Engineer: The target is an F-box domain-containing protein from Burkholderia stabilis, possibly just one domain of it, and the design is a 65-residue minibinder.

Target sequence: MTKPVSGVAATPASPEIAAEQPIASDTANSPPTSNLGLLANLPTEIVRKIGQAVDPRSAIALAGVSQYFRAGLSNEREAATISERDAKRVKTAEDFQATLERIQQLPASLQGAPLAALGKRIRFLPEADRTAQFDKACETTEKLPAEHHGVPLGEIVRNIAYLPEADRTARFDRIFAAAENLPAEHRGASMAGLGRNIYFLPDADLEVRFGRLQQALAPAGGS

Starting binder: MTKKEKNKEELFEDLYIFFKLYDKLGREPDKELMKKGFSYPGLSDEEFKEIYDKAEEKALKEKKK

Here is the predicted structure of the unmutated complex.
């Protein structure tokens, strides 16, 4: 008659706990010290909210300071910083698409900086791939709330000169329409990108779009 | 590079491209619109004018053969 050990301390909500018992996660990451203080007693959700209140670089620094913060800080801000770093290195359409897919897994408020960084890389892709990836970057950006469109669209549109000439005008118009629909406080980056790159449209397409851009850059009401 | 230096470089590029655009379209530059359209916080009116004049000069030199 033995009931000596009912020491199944694991009452996990998820079966993944059994899969996490592999050697890699448990021994190297255990904090060796007892300096657990107030932070050690906070629920994981609260620790995560603290990490979300800081910028992404601070979240990485915090994760490096204490392993107790790792569970609360590890996901969203660290992933956004990694995605931005990865975006800056993209040279192929495959890496562009993979990075874009990773960016889409971030909270909407964290996607803007990685998207902008990735948008800068379109011109470094093989020419045959630039238009397709330009379009995918626009699609991803347009799925975000409008307050997050301006900066990524502004960086994406800077690649107009690096697209085949036949592809430029439609992409310019797409971003212009998106920028015109932004609240005024969020238009600046997109309109700057449009203004810098209208010069590279085919000559036949310039006059109408330049007039439209001048009106968009004028003060509201103007008079 | 400082934020102010970055803003100056971006302003120069924006203005220079617009001068080339006006030339391509055969139109006179609209200086009032360009000043309002490319406002950069932290630059004085004098700093803006200096950059504006430099961008105009570069565009004019390229227009001459």
């Amino acid at each position: 008659m033995t009931k000596p050990v009912s020491g199944v301390a694991a009452t996990p909500a998820s079966p993944e706990i059994a899969a996490e018992q592999p050697i890699a996660s448990d021994t190297a990451n255990s904090p060796p010290t007892s300096n657990l203080g107030l932070l050690a007693n906070l629920p994981t959700e609260i620790v995560r909210k603290i990490g979300q209140a800081v910028d992404p670089r601070s979240a990485i620094a915090l994760a490096g300071v204490s392993q107790y913060f790792r569970a609360g800080l590890s996901n969203e801000r660290e992933a956004a910083t990694i995605s931005e770093r990865d975006a800056k290195r993209v040279k192929t359409a495959e890496d562009f698409q993979a990075t874009l897919e990773r960016i889409q897994q971030l909270p909407a408020s964290l996607q803007g900086a990685p998207l902008a960084a990735l948008g800068k890389r379109i011109r470094f892709l093989p020419e045959a791939d630039r238009t397709a990836q330009f379009d995918k970057a626009c699609e991803t950006t347009e799925k975000l709330p409008a307050e997050h469109h301006g900066v990524p669209l502004g960086e994406i549109v800077r690649n107009i000169a690096y697209l085949p000439e036949a592809d430029r005008t439609a992409r310019f118009d797409r971003i212009f329409a998106a920028a015109e629909n932004l609240p005024a406080e969020h238009r600046g980056a997109s309109m700057a990108g449009l203004g810098r790159n209208i010069y590279f449209l085919p000559d036949a397409d310039l006059e109408v779009r330049f007039g439209r851009l001048q009106q968009a850059l004028a003060p509201a009401g103007g008079s | 590079m400082t934020k102010k230096e970055k803003n100056k470089e971006e302003l120069f590029e924006d203005l220079y491209i617009f001068f080339k655009l006006y030339d391509k379209l055969g139109r006179e530059p609209d200086k009032e619109l360009m000043k309002k359209g490319f406002s950069y916080p932290g630059l004085s009116d004098e700093e803006f004018k200096e950059i504006y004049d430099k961008a105009e000069e570069k565009a004019l030199k390229e227009k001459k053969k």

Where is the site?

Analyst: On helices toward the target's C-terminus, around Arg158 and from Gly188 to Leu217, with Pro219 in a loop. All structures and outcomes here are computed, and none has been tested experimentally. The starting binder, our first baseline, has no reliably modelled placement on the target.

Engineer: Then its residues have no known partners. Would Lys20→Pro, in the binder's first helix, be a predicted gain or loss for binding?

Analyst: A loss. The variant also lacks a reliable placement. Proline has no backbone NH to donate, so it may disrupt the helix.

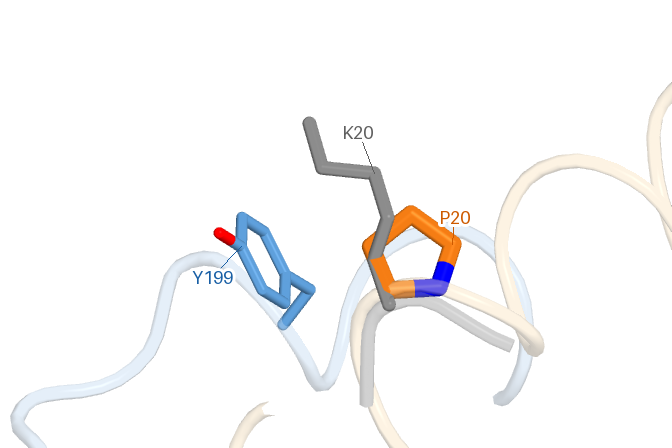
Lys20→Pro near target Tyr199, with the old side chain gray, the new one orange and target residues blue. Only one of the repeated predictions is pictured each time, with dashes for its possible hydrogen bonds; the description keeps to bonds found in a majority of the models.

Engineer: Does Glu9→Asp with Asp14→Leu, in the same helix, improve predicted binding, or is it a liability?

Analyst: It's a liability. One acid gets shorter and another becomes hydrophobic, but the placement stays uncertain, so no contacts explain the decline.

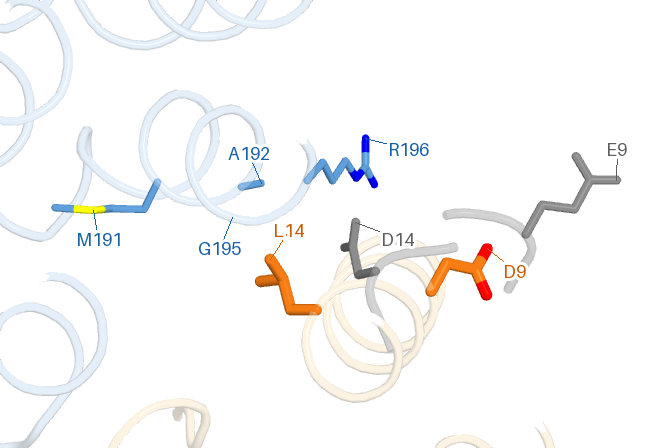
Glu9→Asp and Asp14→Leu, with target Met191, Ala192, Gly195 and Arg196.

Engineer: Which direction does predicted binding move with Glu13→Asp and Asp14→Ser?

Analyst: Downward, again without a dependable pose. Aspartate and serine are both modest helix formers, which might contribute.

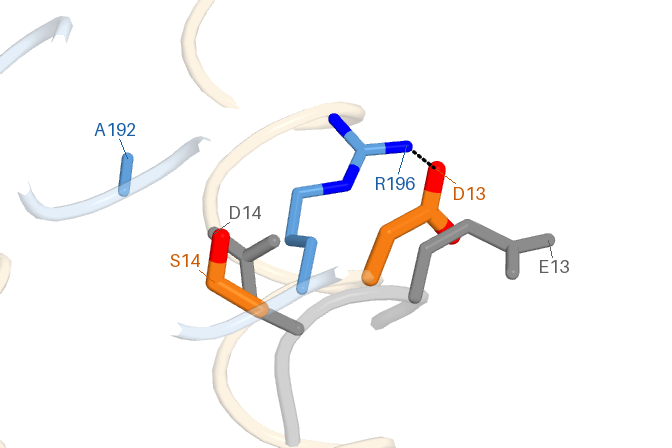
Glu13→Asp and Asp14→Ser, with target Ala192 and Arg196.

Engineer: Glu13→Arg reverses a charge and Tyr22→Phe removes a hydroxyl, both in the first helix. Which way does the predicted affinity go?

Analyst: Downward. No trustworthy interface emerges to show why, so the starting binder remains the baseline.

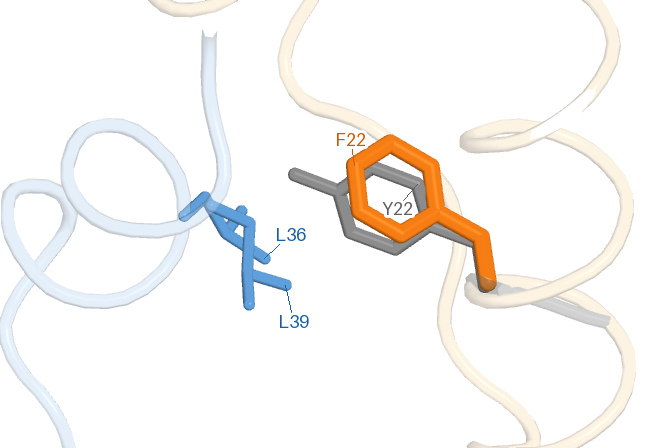
Tyr22→Phe with target Leu36 and Leu39, the old binder overlaid on the new pose.

Engineer: Would Glu10→Phe in the first helix, with Leu33→Phe in the second, be a gain or a loss for modelled binding?

Analyst: A gain, and the binder now has a definite pose. Its Phe33 rests against target Gln214 and Leu217, while its Phe10 only grazes target Arg196. Added hydrophobic surface may help it settle, though neither mutation can take sole credit. This becomes the baseline.

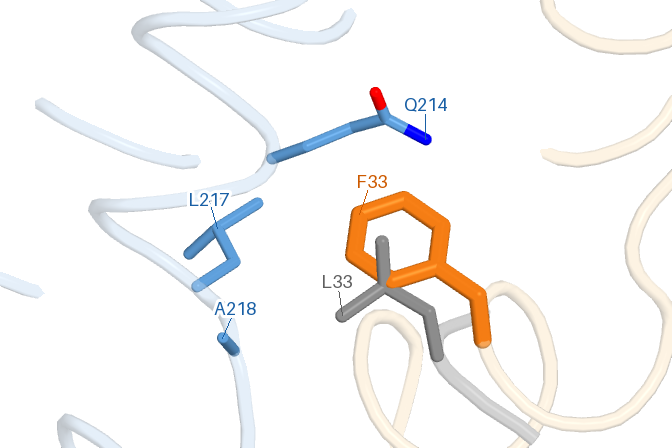
Leu33→Phe with target Gln214, Leu217 and Ala218.

Engineer: Binder Ile17 and Lys20 both lean on target Tyr199. Do Ile17→Trp and Lys20→Trp improve expected binding, or are they a liability?

Analyst: A serious liability. The pose is no longer reliable. Two bulky indole rings may be more than the space around that tyrosine can hold.

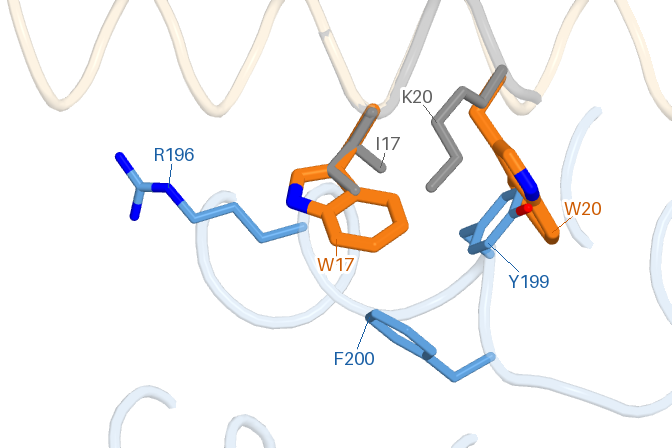
Ile17→Trp and Lys20→Trp overlaid on the earlier pose, with target Arg196, Tyr199 and Phe200.

Engineer: Binder Asp14 forms a salt bridge with target Arg196. Where does predicted binding move with Asp14→Ile, plus Lys20→Arg beside target Tyr199?

Analyst: Sharply downward, with no dependable placement. Isoleucine cannot pair with arginine's charge, which seems the likelier cause, but the second mutation could contribute.

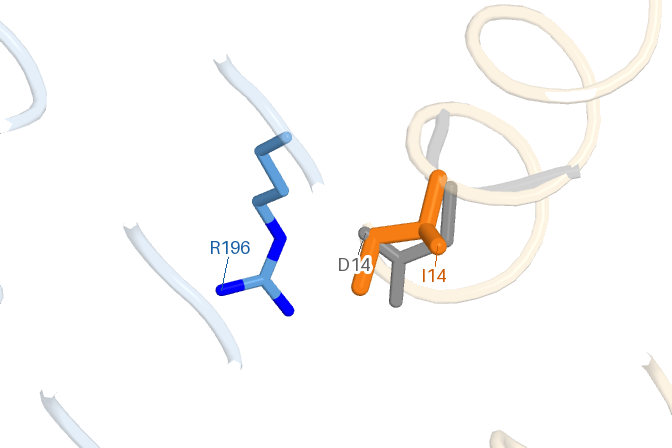
Asp14→Ile overlaid on the earlier pose, with target Arg196.

Engineer: Asp14→Glu keeps the charge facing target Arg196, and Tyr22→His alters a ring lying against target Phe210. Which direction does the computed affinity move?

Analyst: Steeply downward, and the pose becomes uncertain. Glutamate's extra length may misplace the charge, or the smaller, more polar histidine may cover the phenylalanine poorly. This pair cannot separate those explanations.

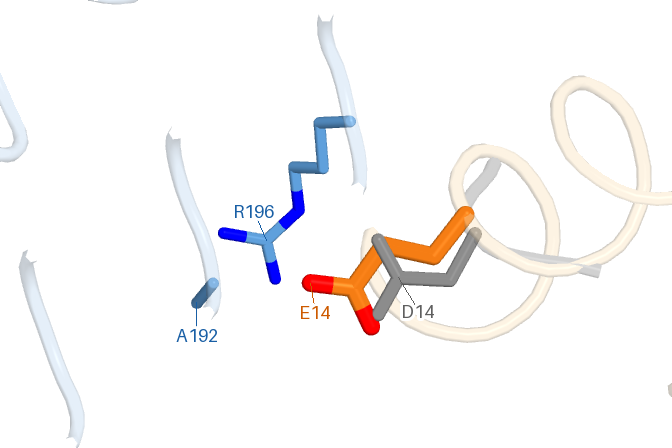
Asp14→Glu overlaid on the earlier pose, with target Ala192 and Arg196.

Engineer: Binder Gly37, in the second helix, has no consistent partner. Would Gly37→Val be a predicted gain or loss?

Analyst: A large gain, and from a single mutation. Val37 nestles against target Leu213 and Leu217, probably filling a hydrophobic gap that glycine leaves open.

The interface adjusts around it. Binder Asp14 adds a salt bridge to target Arg158, binder Ile17 reaches target Phe200, and binder Phe33 meets target Phe210. Some contacts go, including those of binder Leu21 with target Leu206 and binder Lys36 with the face of target Pro219. Val37 joins the baseline.

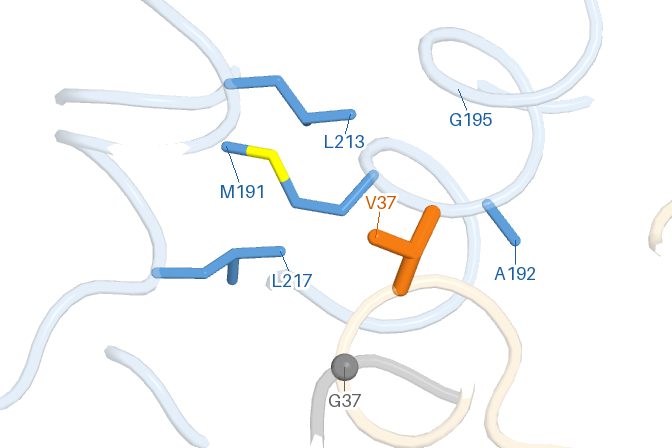
Gly37→Val with target Met191, Ala192, Gly195, Leu213 and Leu217.

Engineer: Binder Phe33 now covers target Phe210, Leu213, Gln214 and Leu217, while binder Lys36 only skims target Leu217 and Pro219. Does Phe33→Leu with Lys36→Arg improve predicted binding, or is it a liability?

Analyst: Neither; it's about neutral. Leu33 keeps the same partners except target Leu213. Arg36 hydrogen bonds to the backbone of target Leu217 and lies against Pro219. The changes may offset each other, or both may matter little. The baseline stays.

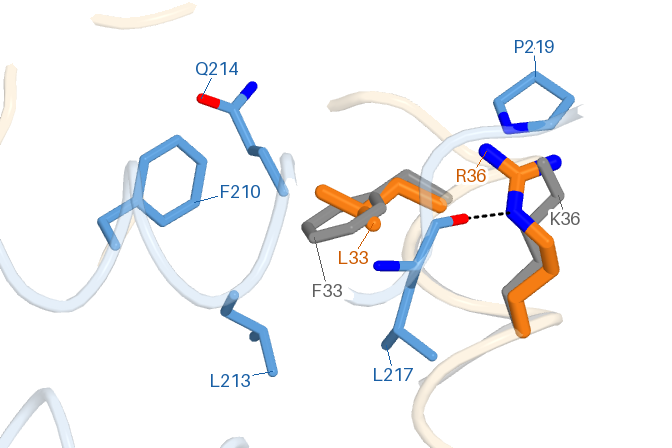
Phe33→Leu and Lys36→Arg, with target Phe210, Leu213, Gln214, Leu217 and Pro219.

Engineer: Binder Tyr22 and Phe33 share target Phe210 as a partner. Which direction does modelled binding move with Tyr22→Lys and Phe33→His?

Analyst: Far downward, and the binder adopts a different pose. Lys22 has no lasting contact. His33 hydrogen bonds to target Gln214 and the Gly195 backbone, and touches target Tyr199 and Phe210. Those polar bonds apparently cannot replace the aromatic cover over a hydrophobic patch.

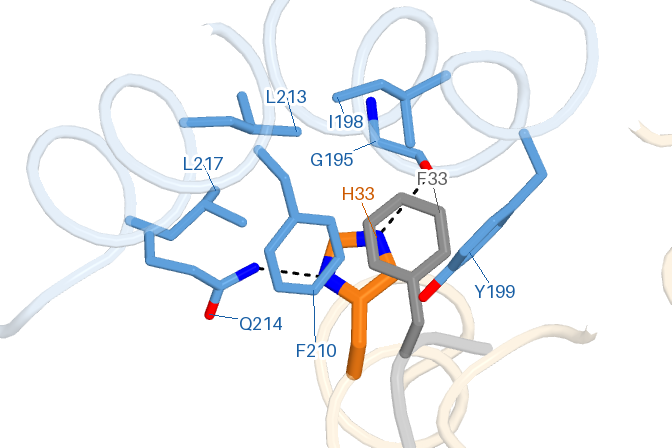
Phe33→His with target Gly195, Tyr199, Phe210 and Gln214, the old binder overlaid on the new pose.

Engineer: Binder Glu13 just brushes target Arg196, and binder Lys20 rests on target Tyr199. What happens to the expected affinity with Glu13→Arg and Lys20→His?

Analyst: It falls a long way, and the pose shifts. Arg13 meets the target's own Ile17 and forms a salt bridge with target Glu20, near the N-terminus. His20 touches target Pro12 and Tyr199. Meanwhile, binder Asp14 loses target Arg158, and binder Ile17 loses target Arg196 and Phe200. An added positive charge near the target's arginines may be unwelcome, though the histidine could share the blame.

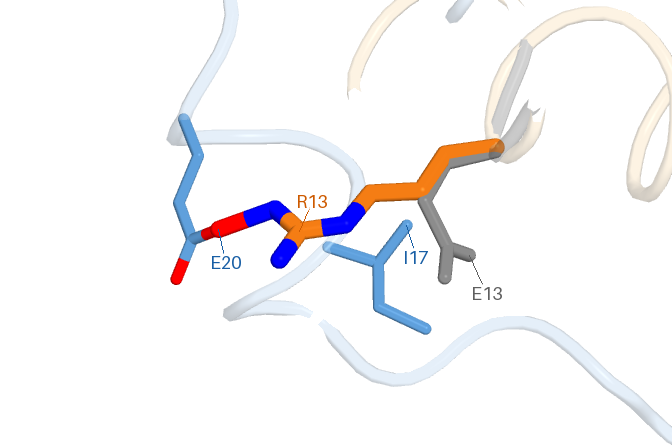
Glu13→Arg with target Ile17 and Glu20, the old binder overlaid on the new pose.

Engineer: In the binder's loop, Arg27 forms a salt bridge with target Glu207 and, like binder Tyr22, contacts target Phe210. Would Tyr22→Phe with Arg27→Met be a gain or a loss for predicted binding?

Analyst: A heavy loss, leaving no reliable pose. Phenylalanine keeps the ring, whereas methionine gives up the charge pair, so I suspect the loop mutation. The missing hydroxyl could also matter.

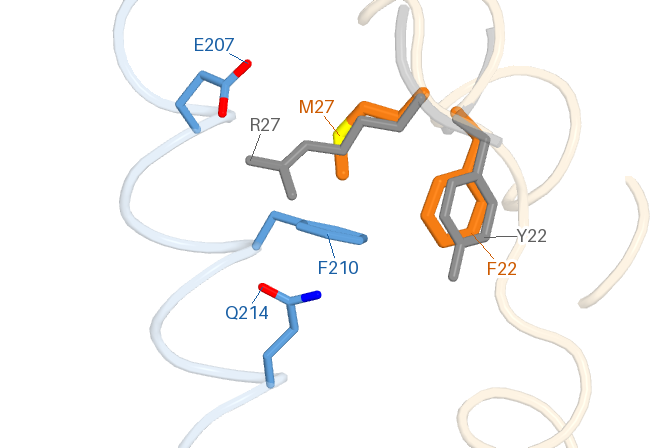
Tyr22→Phe and Arg27→Met overlaid on the earlier pose, with target Glu207, Phe210 and Gln214.

Engineer: Binder Lys24 lies along target Tyr199 and Leu206 and pairs with target Asp203, while binder Phe33 covers the patch around target Leu213. Do Lys24→Ile and Phe33→Lys help computed binding, or hurt it?

Analyst: They hurt it badly, and the placement turns uncertain. One removes a salt bridge and the other puts a charge against hydrophobic residues. Either might be enough.

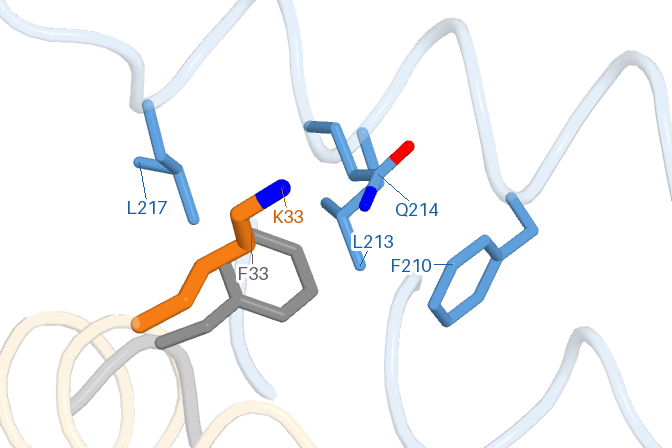
Phe33→Lys overlaid on the earlier pose, with target Phe210, Leu213, Gln214 and Leu217.

Engineer: Binder Ile17 sits against target Arg196, Tyr199 and Phe200. Which direction does predicted binding move with Ile17→Lys alone?

Analyst: Strongly downward. The pose shifts, and of those partners Lys17 keeps only Tyr199. Binder Asp14 loses its salt bridge to target Arg158, and binder Phe18 trades target Leu213 for Ile198. New hydrogen bonds to target Gln214 and the Leu217 backbone don't compensate. A positive charge probably fits poorly between aromatic rings and an arginine.

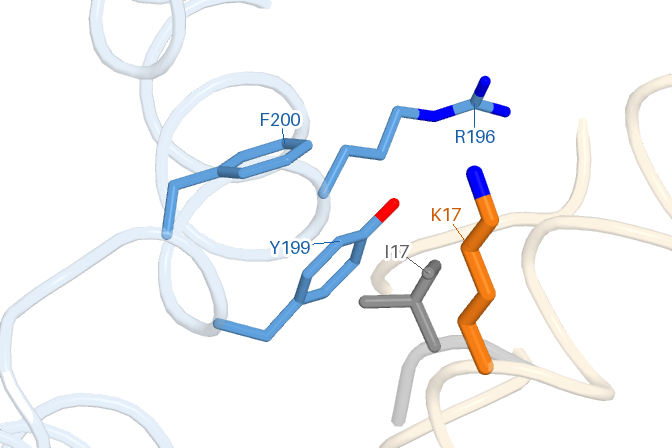
Ile17→Lys with target Arg196, Tyr199 and Phe200.

Engineer: Binder Phe10 makes only glancing contact with target Arg196, and binder Pro41, in the second helix, has no regular partner. Where does the predicted affinity move with Phe10→Glu and Pro41→Tyr?

Analyst: Upward. Glu10 makes no steady contact, while Tyr41 hydrogen bonds to target Arg158. Binder Tyr40 gives up its own bond to that arginine and settles against target Gly188 and Ala189, and binder Phe38 leaves target Gly195. The new tyrosine is the plausible source, though it isn't tested alone. Both mutations enter the baseline.

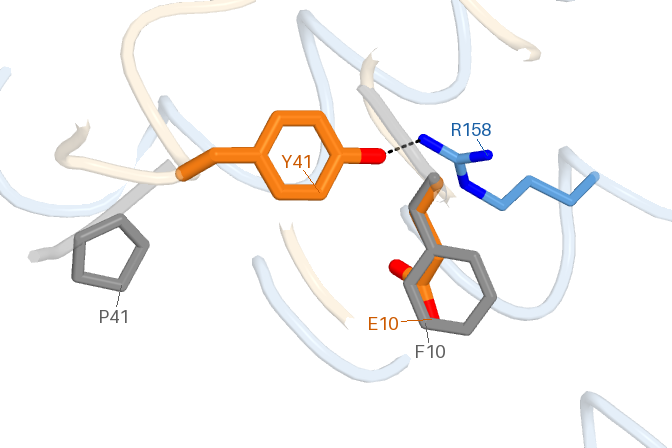
Phe10→Glu and Pro41→Tyr, with target Arg158.

Engineer: Binder Leu21 contacts target Ile198, Tyr199 and Phe210, and binder Val37 contacts target Leu213 and Leu217. Would Leu21→Glu with Val37→Pro be an expected gain or loss?

Analyst: A large loss, with no credible pose. Glutamate brings charge into a hydrophobic cluster, and proline may distort the second helix. Their effects can't be told apart here.

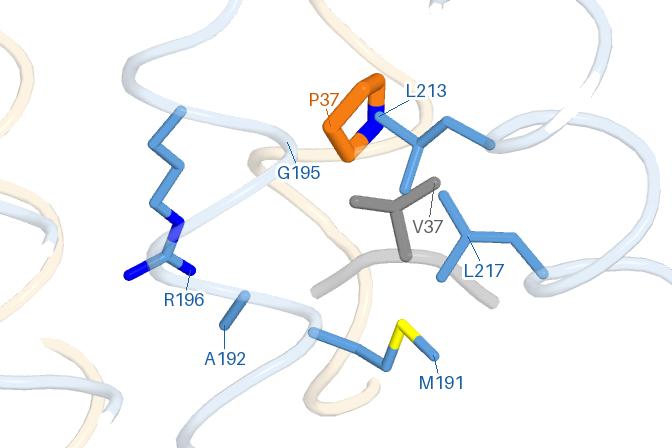
Val37→Pro overlaid on the earlier pose, with target Met191, Ala192, Gly195, Arg196, Leu213 and Leu217.

Engineer: Binder Phe18, in the first helix, touches target Gly195, Phe210 and Leu213, and binder Phe33 shares the latter two. Does Phe18→Met with Phe33→Leu improve modelled binding, or is it a liability?

Analyst: Neither; it's roughly level. Met18 only grazes target Gly195 and Arg196, and Leu33 keeps target Phe210, Gln214 and Leu217. Binder Lys36 gains contact with target Leu217, including a backbone hydrogen bond. Both replacements remain hydrophobic, which may explain the tolerance. The baseline is unchanged.

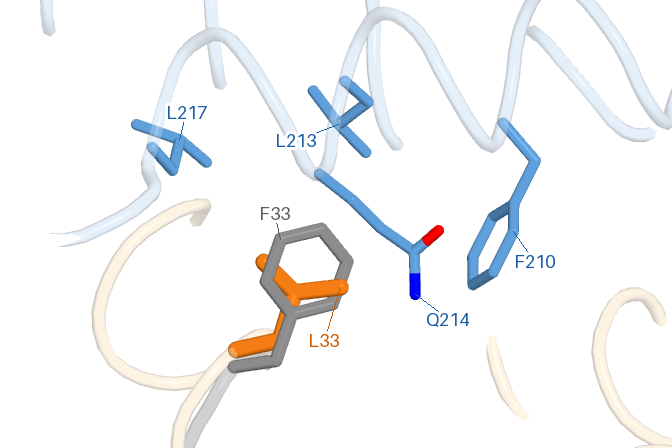
Phe33→Leu with target Phe210, Leu213, Gln214 and Leu217.

Engineer: Which design comes out best overall?

Analyst: The one carrying Leu33→Phe, Gly37→Val and Pro41→Tyr, with position 10 back to glutamate. It is predicted to bind far better than the start, through a confidently modelled interface.

Final binder: MTKKEKNKEELFEDLYIFFKLYDKLGREPDKEFMKKVFSYYGLSDEEFKEIYDKAEEKALKEKKK

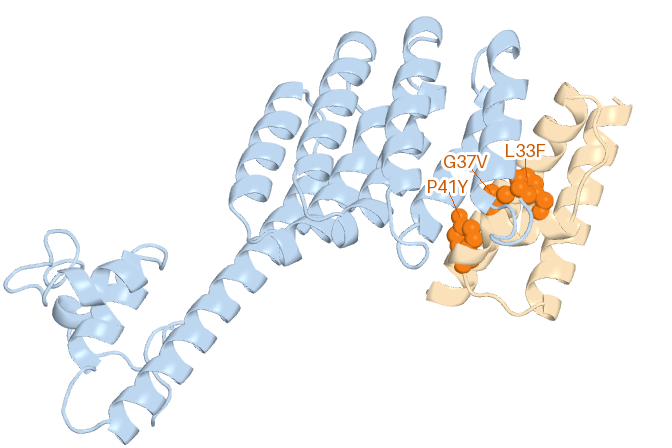
The final complex, with the target pale blue, the binder pale orange and side chains that differ from the start as orange spheres.

Engineer: So what does this target want from a binder?

Analyst: The predictions favor a hydrophobic center edged with matching charges. The clearest evidence comes from single mutations at binder positions 37 and 17: valine against target Leu213 and Leu217, and isoleucine rather than lysine beside target Arg196, Tyr199 and Phe200. Binder Leu21, Tyr22 and Leu25 surround target Phe210. Binder positions 18 and 33 appear to need hydrophobic side chains, with methionine and leucine respectively tolerated in place of phenylalanine.

At the edges, the predictions favor binder Asp14 facing target Arg158 and Arg196, binder Lys24 facing target Asp203, and binder Arg27 facing target Glu207. Binder Tyr41 offers target Arg158 a hydrogen bond, and binder Lys20 lies along target Tyr199.

They disfavor charged or more polar replacements in the hydrophobic center, tryptophans crowding target Tyr199, proline at binder positions 20 or 37, and removal of the salt bridges. Most of those warnings come from paired mutations, so they are less certain for any one position.